User: The target is a DUF2312 domain-containing protein from Parvibaculaceae.

Target sequence: MSGIGHNLPNAKLRKFFERLERLQDEIDALNGDKSELYAEAKAMGFDPKIMRIVFSRRQQDTAELQEKDAKIALYEEALSGVKKKTGTERATRARARGGDDADAS

Starting binder: SGVLDGALKRFDRKFRRILKETRELAQDLRQAIEEIRAAGGGSPADKELIRMLKALLRMLKKSAQSPNVPSPAEARDKQAVIDMIQDAIDN

Model: All structures and binding effects discussed here are computed predictions rather than measurements.

User: The first step mutates the binder's Ile18 to Met, Leu25 to Asp, Asp28 to Gln and Asp46 to Asn. What happens?

Model: Predicted binding is sharply reduced, so the starting design stays. The variant cannot be placed reliably on the target. Originally, on the binder's first helix, Ile18 lies against target Leu23, Glu26, Ile27 and Leu30, Leu25 meets target Phe16, Arg19 and Leu20, and Asp28 forms a salt bridge with target Arg19. Burying a charge at 25 is plausibly costly, though no mutation is isolated.

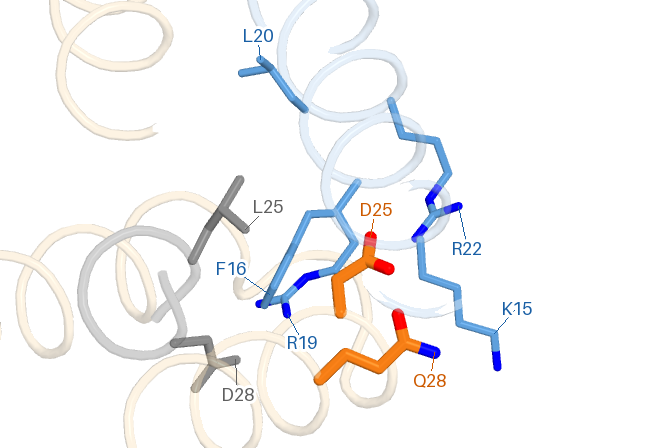
Leu25 to Asp and Asp28 to Gln, overlaid on the earlier pose near target Phe16, Arg19 and Leu20, with old side chains gray, new ones orange and target residues blue. Dashes in these pictures mark polar contacts in a single prediction; the discussion ignores those that don't recur across predictions.

User: What about Ile18 to Leu, Asp28 to Tyr, Glu35 to Phe and Glu74 to Asp?

Model: This is expected to be a much weaker binder and is dropped. Leu18 keeps the same neighbors, but Tyr28 and Phe35 give up salt bridges to target Arg19 and Lys12, and Asp74 loses target Gln59. Those losses may explain it, although binder Glu24 now pairs with that arginine.

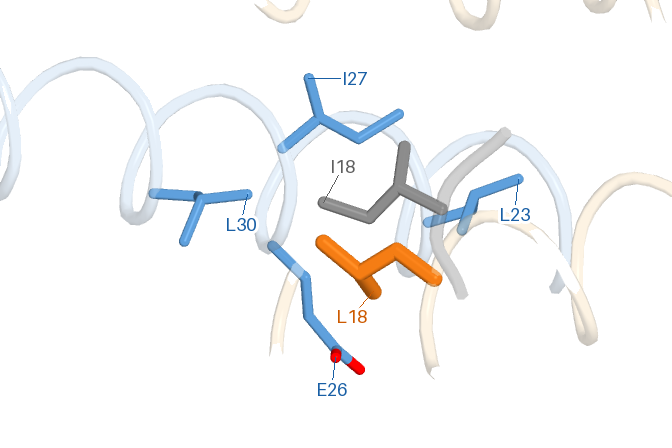
Ile18 to Leu beside target Leu23, Glu26, Ile27 and Leu30.

User: And Ala32 to Ser, Glu34 to Asp, Pro67 to Leu and Asn68 to Asp?

Model: These are predicted to improve binding, and all four carry forward in the best design so far. Ser32 stays against target Phe16 while adding a hydrogen bond to target Lys12. In the binder's loop, Leu67 retains target Ile27, and Asp68 makes backbone hydrogen bonds to target Asn31 and Lys34, where Asn reached only the lysine. Position 34 makes no lasting contact. The added bonds may help, but the credit belongs to the group.

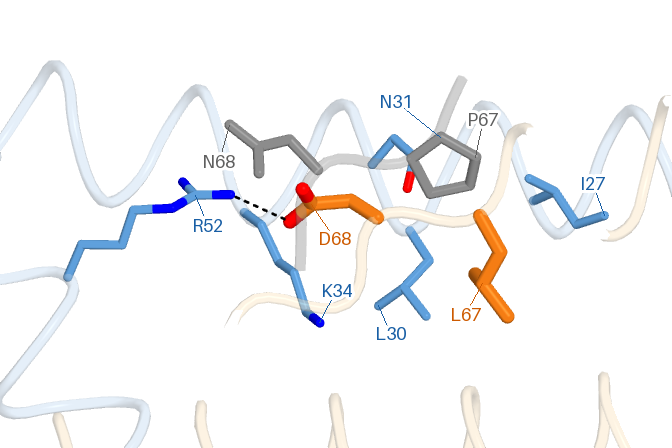
Asn68 to Asp and Pro67 to Leu near target Ile27, Asn31 and Lys34.

User: How do Arg10 to His and Glu24 to Gln compare?

Model: Predicted binding is unchanged, so neither is kept. Position 10 has no stable partner and 24 only grazes target Arg19, before and after, so their charges seem to matter little.

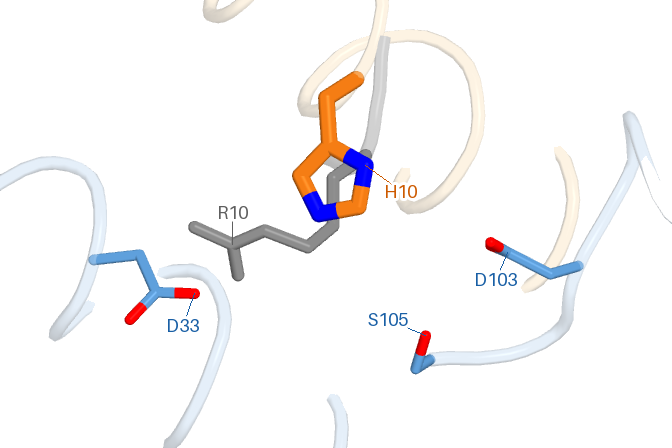
Arg10 to His near target Asp33.

User: Next are Lys14 to Gly, Leu25 to Trp, Ala73 to Arg and Arg76 to Trp.

Model: The variant ranks lower and is set aside. Gly14 forfeits a salt bridge to target Asp33 and most contact with target Leu30, while Arg73 loosens from target Gln60. Trp25 keeps leucine's partners, but the binder shifts, and its Asp28 and Ser32 leave target Phe16. The bulky ring may be responsible, or glycine may destabilize the helix.

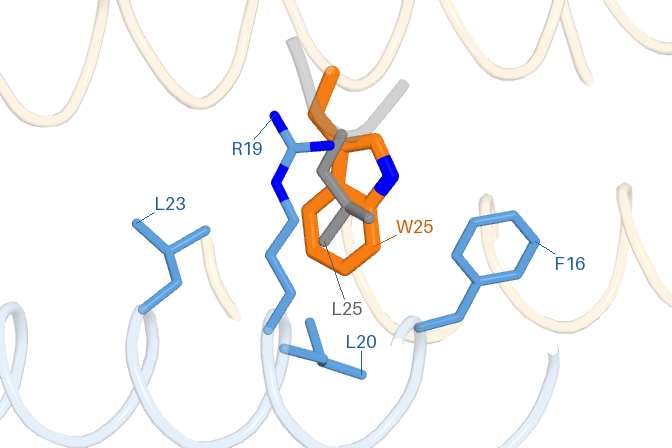
Leu25 to Trp among target Phe16, Arg19, Leu20 and Leu23.

User: What of Leu4 to Phe, Glu24 to Met, Ser66 to Lys and Arg76 to His?

Model: The ranking holds about level, and none is adopted. Phe4 touches target Leu37 as well as Phe55, and Lys66 gains a salt bridge to the target's Asp28. Binder Asp68 also replaces Glu74 as the charged partner of target Lys34. The extra contacts bring no net predicted benefit.

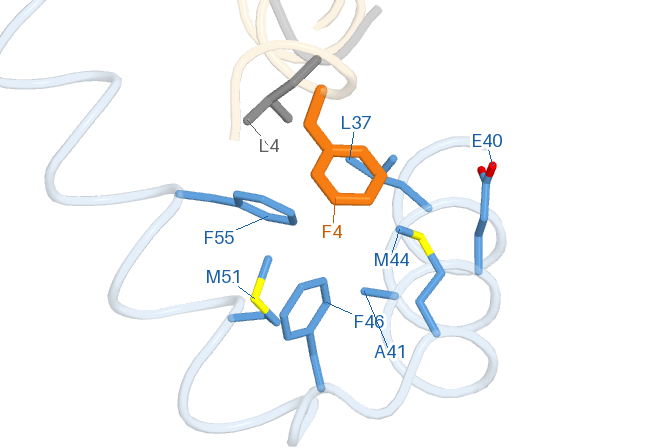
Leu4 to Phe near target Leu37 and Phe55.

User: And Leu29 to Tyr with Arg76 to His?

Model: Predicted binding stays similar, so the design is left alone. Tyr29 still rests on target Phe16 and hydrogen-bonds to its backbone, but binder Leu25 loses that phenylalanine, perhaps an even trade. Position 76 remains unengaged.

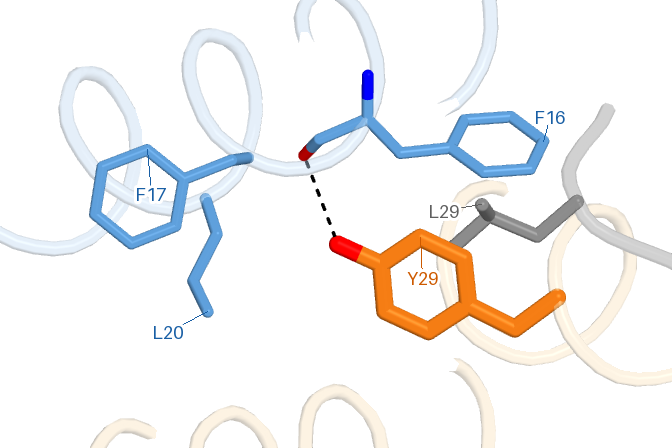
Leu29 to Tyr beside target Phe16, Phe17 and Leu20.

User: What follows from Leu4 to Ile, Leu8 to Met, Arg17 to Ala and Asp68 to Glu?

Model: No real change in binding is predicted, and they are not retained. Ile4 and Met8 stay on target Phe55, and Glu68 preserves the backbone bonds. Ala17 loses a salt bridge to target Glu26, possibly offset as binder Glu21 moves from that repelling acid to target Arg19.

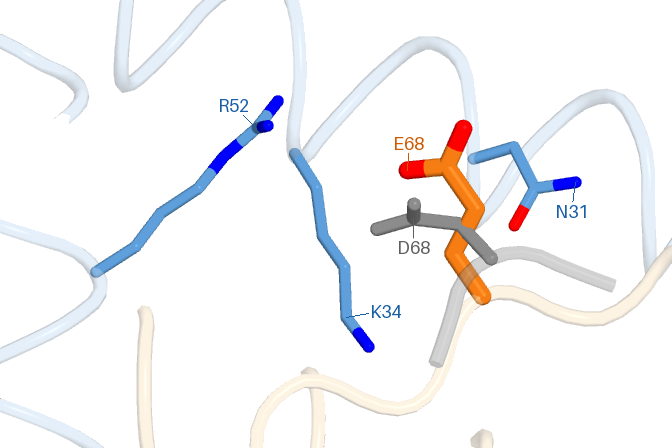
Asp68 to Glu near target Asn31, Lys34 and Arg52.

User: How about Ala26 to Gly and Glu48 to Arg?

Model: This ranks about the same and is passed over. Position 26 has no steady partner, and Glu48 only brushed target Asn7, which may be why reversing its charge is tolerated.

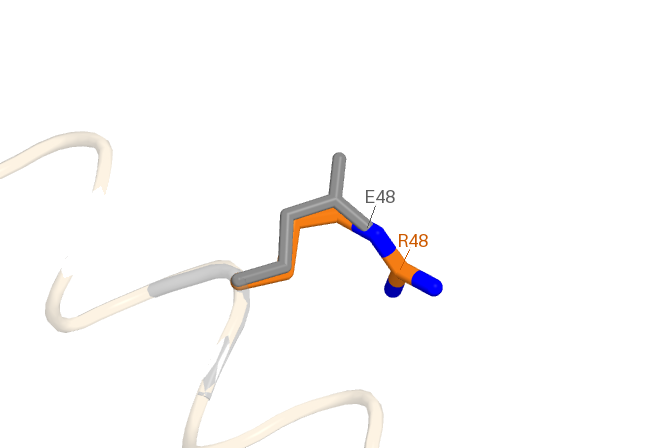
Glu48 to Arg, with the old binder overlaid on the new pose and no target residue close enough to draw.

User: And Glu48 to Gln with Leu49 to Met?

Model: Predicted binding is essentially unchanged, so both are left behind. On the second helix, Gln48 has no lasting partner, while flexible Met49 settles against target Leu13, which leucine hardly reached. That gain appears too small to matter.

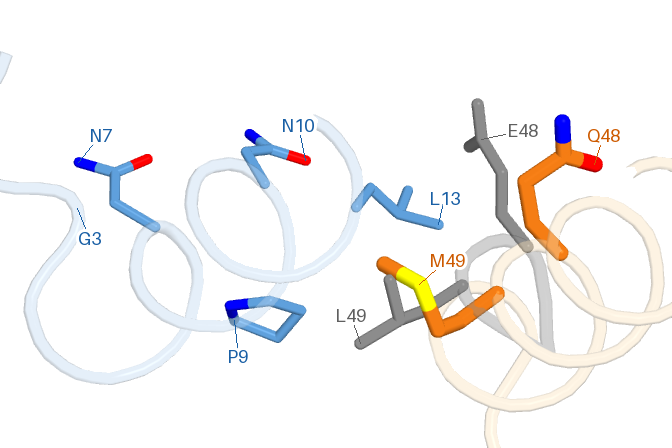
Leu49 to Met and Glu48 to Gln near target Asn7, Pro9 and Leu13.

User: What do Leu4 to Gly and Pro72 to Asp do?

Model: They leave predicted binding about where it was and are not kept. Gly4 gives up target Phe55, suggesting that this contact near the binder's tip contributes little. Neither residue at 72 engages the target steadily.

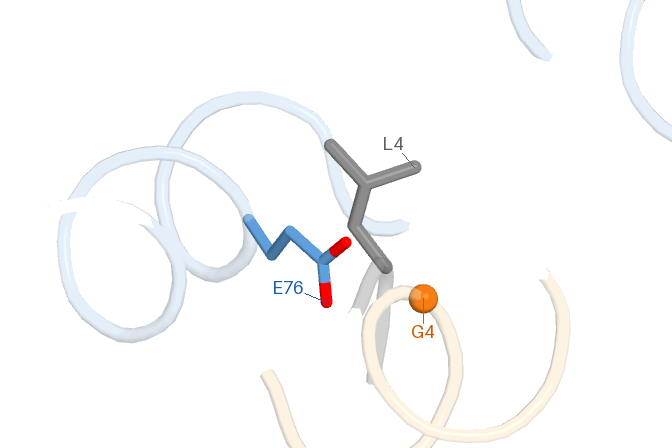
Leu4 to Gly, with the old binder overlaid on the new pose and target Glu76 drawn.

User: Now Phe11 to Leu and Val69 to Thr?

Model: This is expected to be a stronger binder and becomes the best design so far, carrying both mutations. Leu11 touches the same target residues as phenylalanine: Leu30, Asp33, Lys34 and Leu37. Thr69, in the loop, just reaches target Lys34. Meanwhile binder Leu4 gains target Ala41, Met44 and Phe46. The smaller residue at 11 may let the helix settle onto that hydrophobic patch, but neither mutation is tried alone.

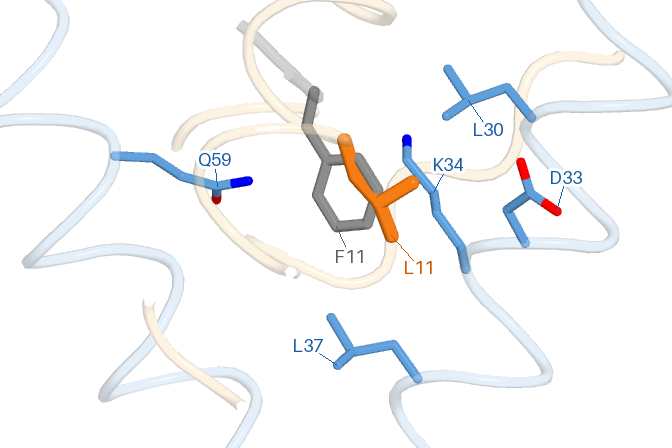
Phe11 to Leu against target Leu30, Asp33, Lys34 and Leu37.

User: What about Lys14 to Glu, Ile18 to Val, Leu60 to Phe and Glu74 to Gln?

Model: Together they are predicted to impair binding and are discarded. Glu14 loses the salt bridge to target Asp33 and withdraws from target Leu30, while the shorter Val18 only skims isoleucine's partners. Gln74 loses a salt bridge to target Lys34 and a hydrogen bond to target Gln59. Phe60 adds target Leu23, apparently too little to compensate.

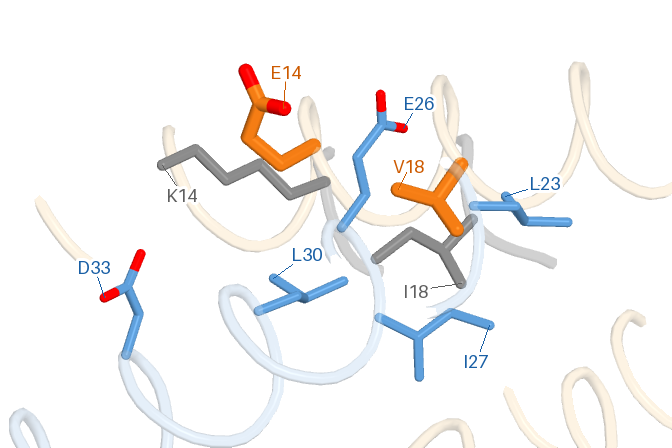
Ile18 to Val and Lys14 to Glu near target Leu23, Ile27, Leu30 and Asp33.

User: And just Leu4 to Ile and Leu8 to Met?

Model: The pair ranks about level, so both leucines stay. Ile4 holds target Ala41 and Met44, trading Glu40 and Phe46 for Leu37. Met8 keeps target Phe55 and Arg58 but not Gln59. These hydrophobic residues appear interchangeable here.

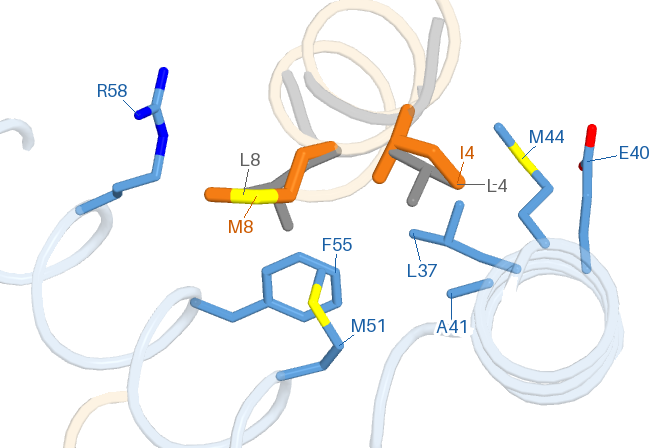
Leu4 to Ile and Leu8 to Met near target Leu37, Met44 and Phe55.

User: How do Leu8 to Ile, Leu11 to Glu, Arg16 to Glu and Ile18 to Asn fare?

Model: Predicted binding is reduced, and none goes forward. Glu11 puts a negative charge beside target Asp33 and loses target Leu30 and Leu37. Asn18 retains only target Leu30. Ile8 stays on target Phe55, and position 16 had little contact to lose. Polar groups at two hydrophobic sites are the likeliest cause.

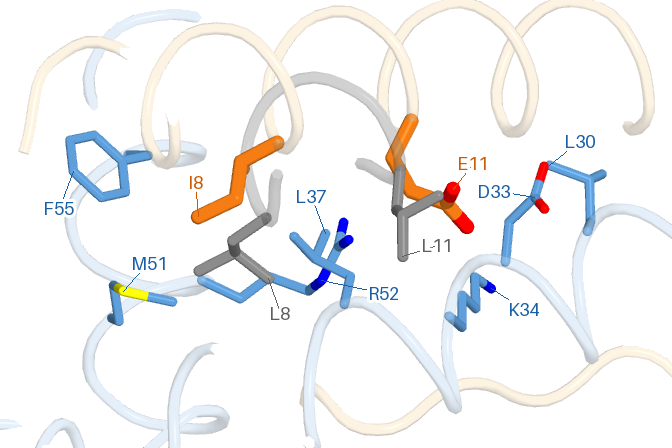
Leu11 to Glu and Leu8 to Ile near target Asp33, Leu37 and Phe55.

User: What about Leu8 to Met with Lys9 to Glu?

Model: Predicted binding is comparable, and the best design so far stands. Met8 exchanges target Gln59 for Val54 while keeping Phe55 and Arg58. Position 9 has no stable partner with either charge.

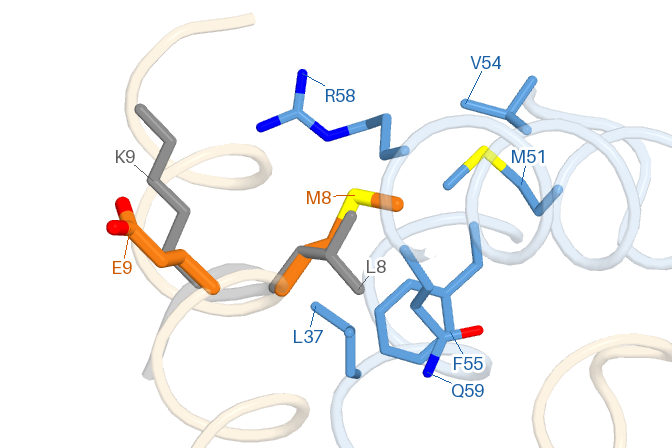
Leu8 to Met and Lys9 to Glu near target Val54, Phe55 and Arg58.

User: And Asp12 to Glu, Asp68 to Tyr, Ser71 to Val and Ala73 to Thr?

Model: This is expected to be a weaker binder and is not kept. Glu12 and Tyr68 gain hydrogen bonds to target Gln59 and Arg52, respectively. However, Tyr68 loses its backbone bond to target Lys34, Thr73 loses one to target Ser56, and Val71 cannot reproduce serine's bonds to target Ser56 and Gln59. Disturbing this network in several places may outweigh the gains.

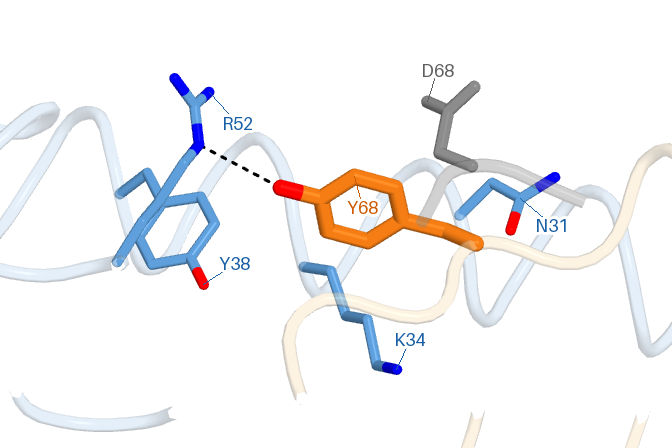
Asp68 to Tyr near target Asn31, Lys34, Tyr38 and Arg52.

User: What of Lys14 to Ile, Leu49 to Val, Leu56 to Met and Ser71 to Leu?

Model: Predicted binding is little changed, so they are not adopted. Ile14 keeps target Leu30, while binder Arg10 takes over the salt bridge to target Asp33. Leu71 replaces hydrogen bonds with broader packing that includes target Arg52 and Phe55. Val49 moves from target Leu13 to the target's Leu8, and Met56 adds target Leu13 and Leu20. Lys14 and Ser71 thus seem replaceable when other contacts compensate.

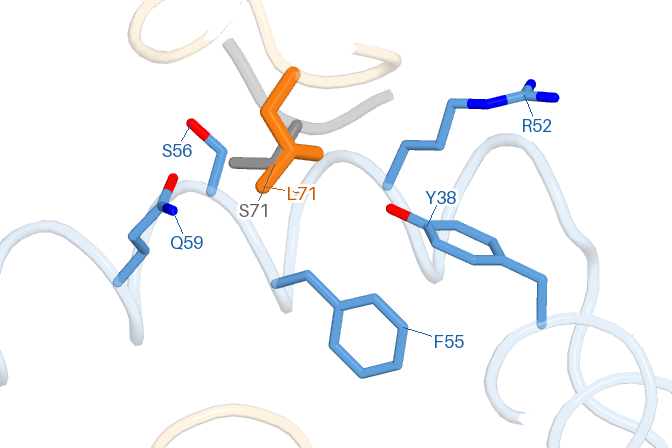
Ser71 to Leu near target Arg52, Phe55, Ser56 and Gln59.

User: Which design is best overall?

Model: The one combining Ala32 to Ser, Glu34 to Asp, Pro67 to Leu and Asn68 to Asp with Phe11 to Leu and Val69 to Thr. It ranks higher than the start, with a confidently modelled interface.

Its sequence: SGVLDGALKRLDRKFRRILKETRELAQDLRQSIDEIRAAGGGSPADKELIRMLKALLRMLKKSAQSLDTPSPAEARDKQAVIDMIQDAIDN

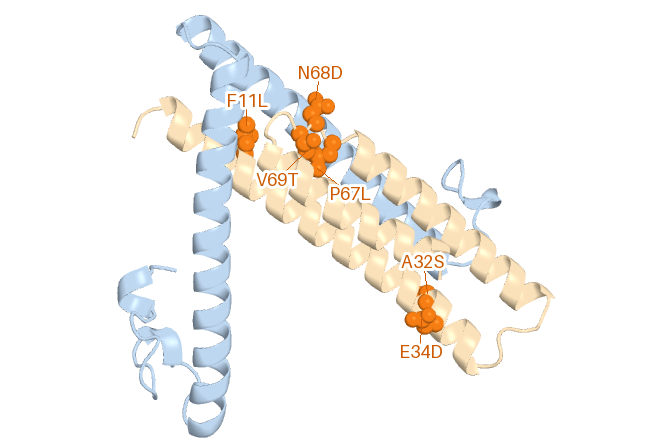
The whole final complex, with the target pale blue, the binder pale orange and side chains that differ from the start as orange spheres.

User: What does this target want from a binder?

Model: The predictions favor a hydrophobic stripe along the first helix: Leu11 against target Leu30 and Leu37, Ile18 against target Leu23 and Ile27, and Leu25 against target Phe16 and Leu20. Binder Leu53, Leu56, Met59 and Leu60 extend that surface, while positions 4 and 8 accept several hydrophobic side chains.

Around it, they favor acids at 28, 35 and 74 facing target Arg19, Lys12 and Lys34, Ser32 bonding to target Lys12, and backbone hydrogen bonds from Asp68 and Ala73.

They disfavor charged or polar residues at 11, 18 and 25, shrinking 18, bulk at 25, and losing position 14's contact with target Leu30. These are inferences from grouped mutations, and extra contacts alone often leave predicted binding unchanged.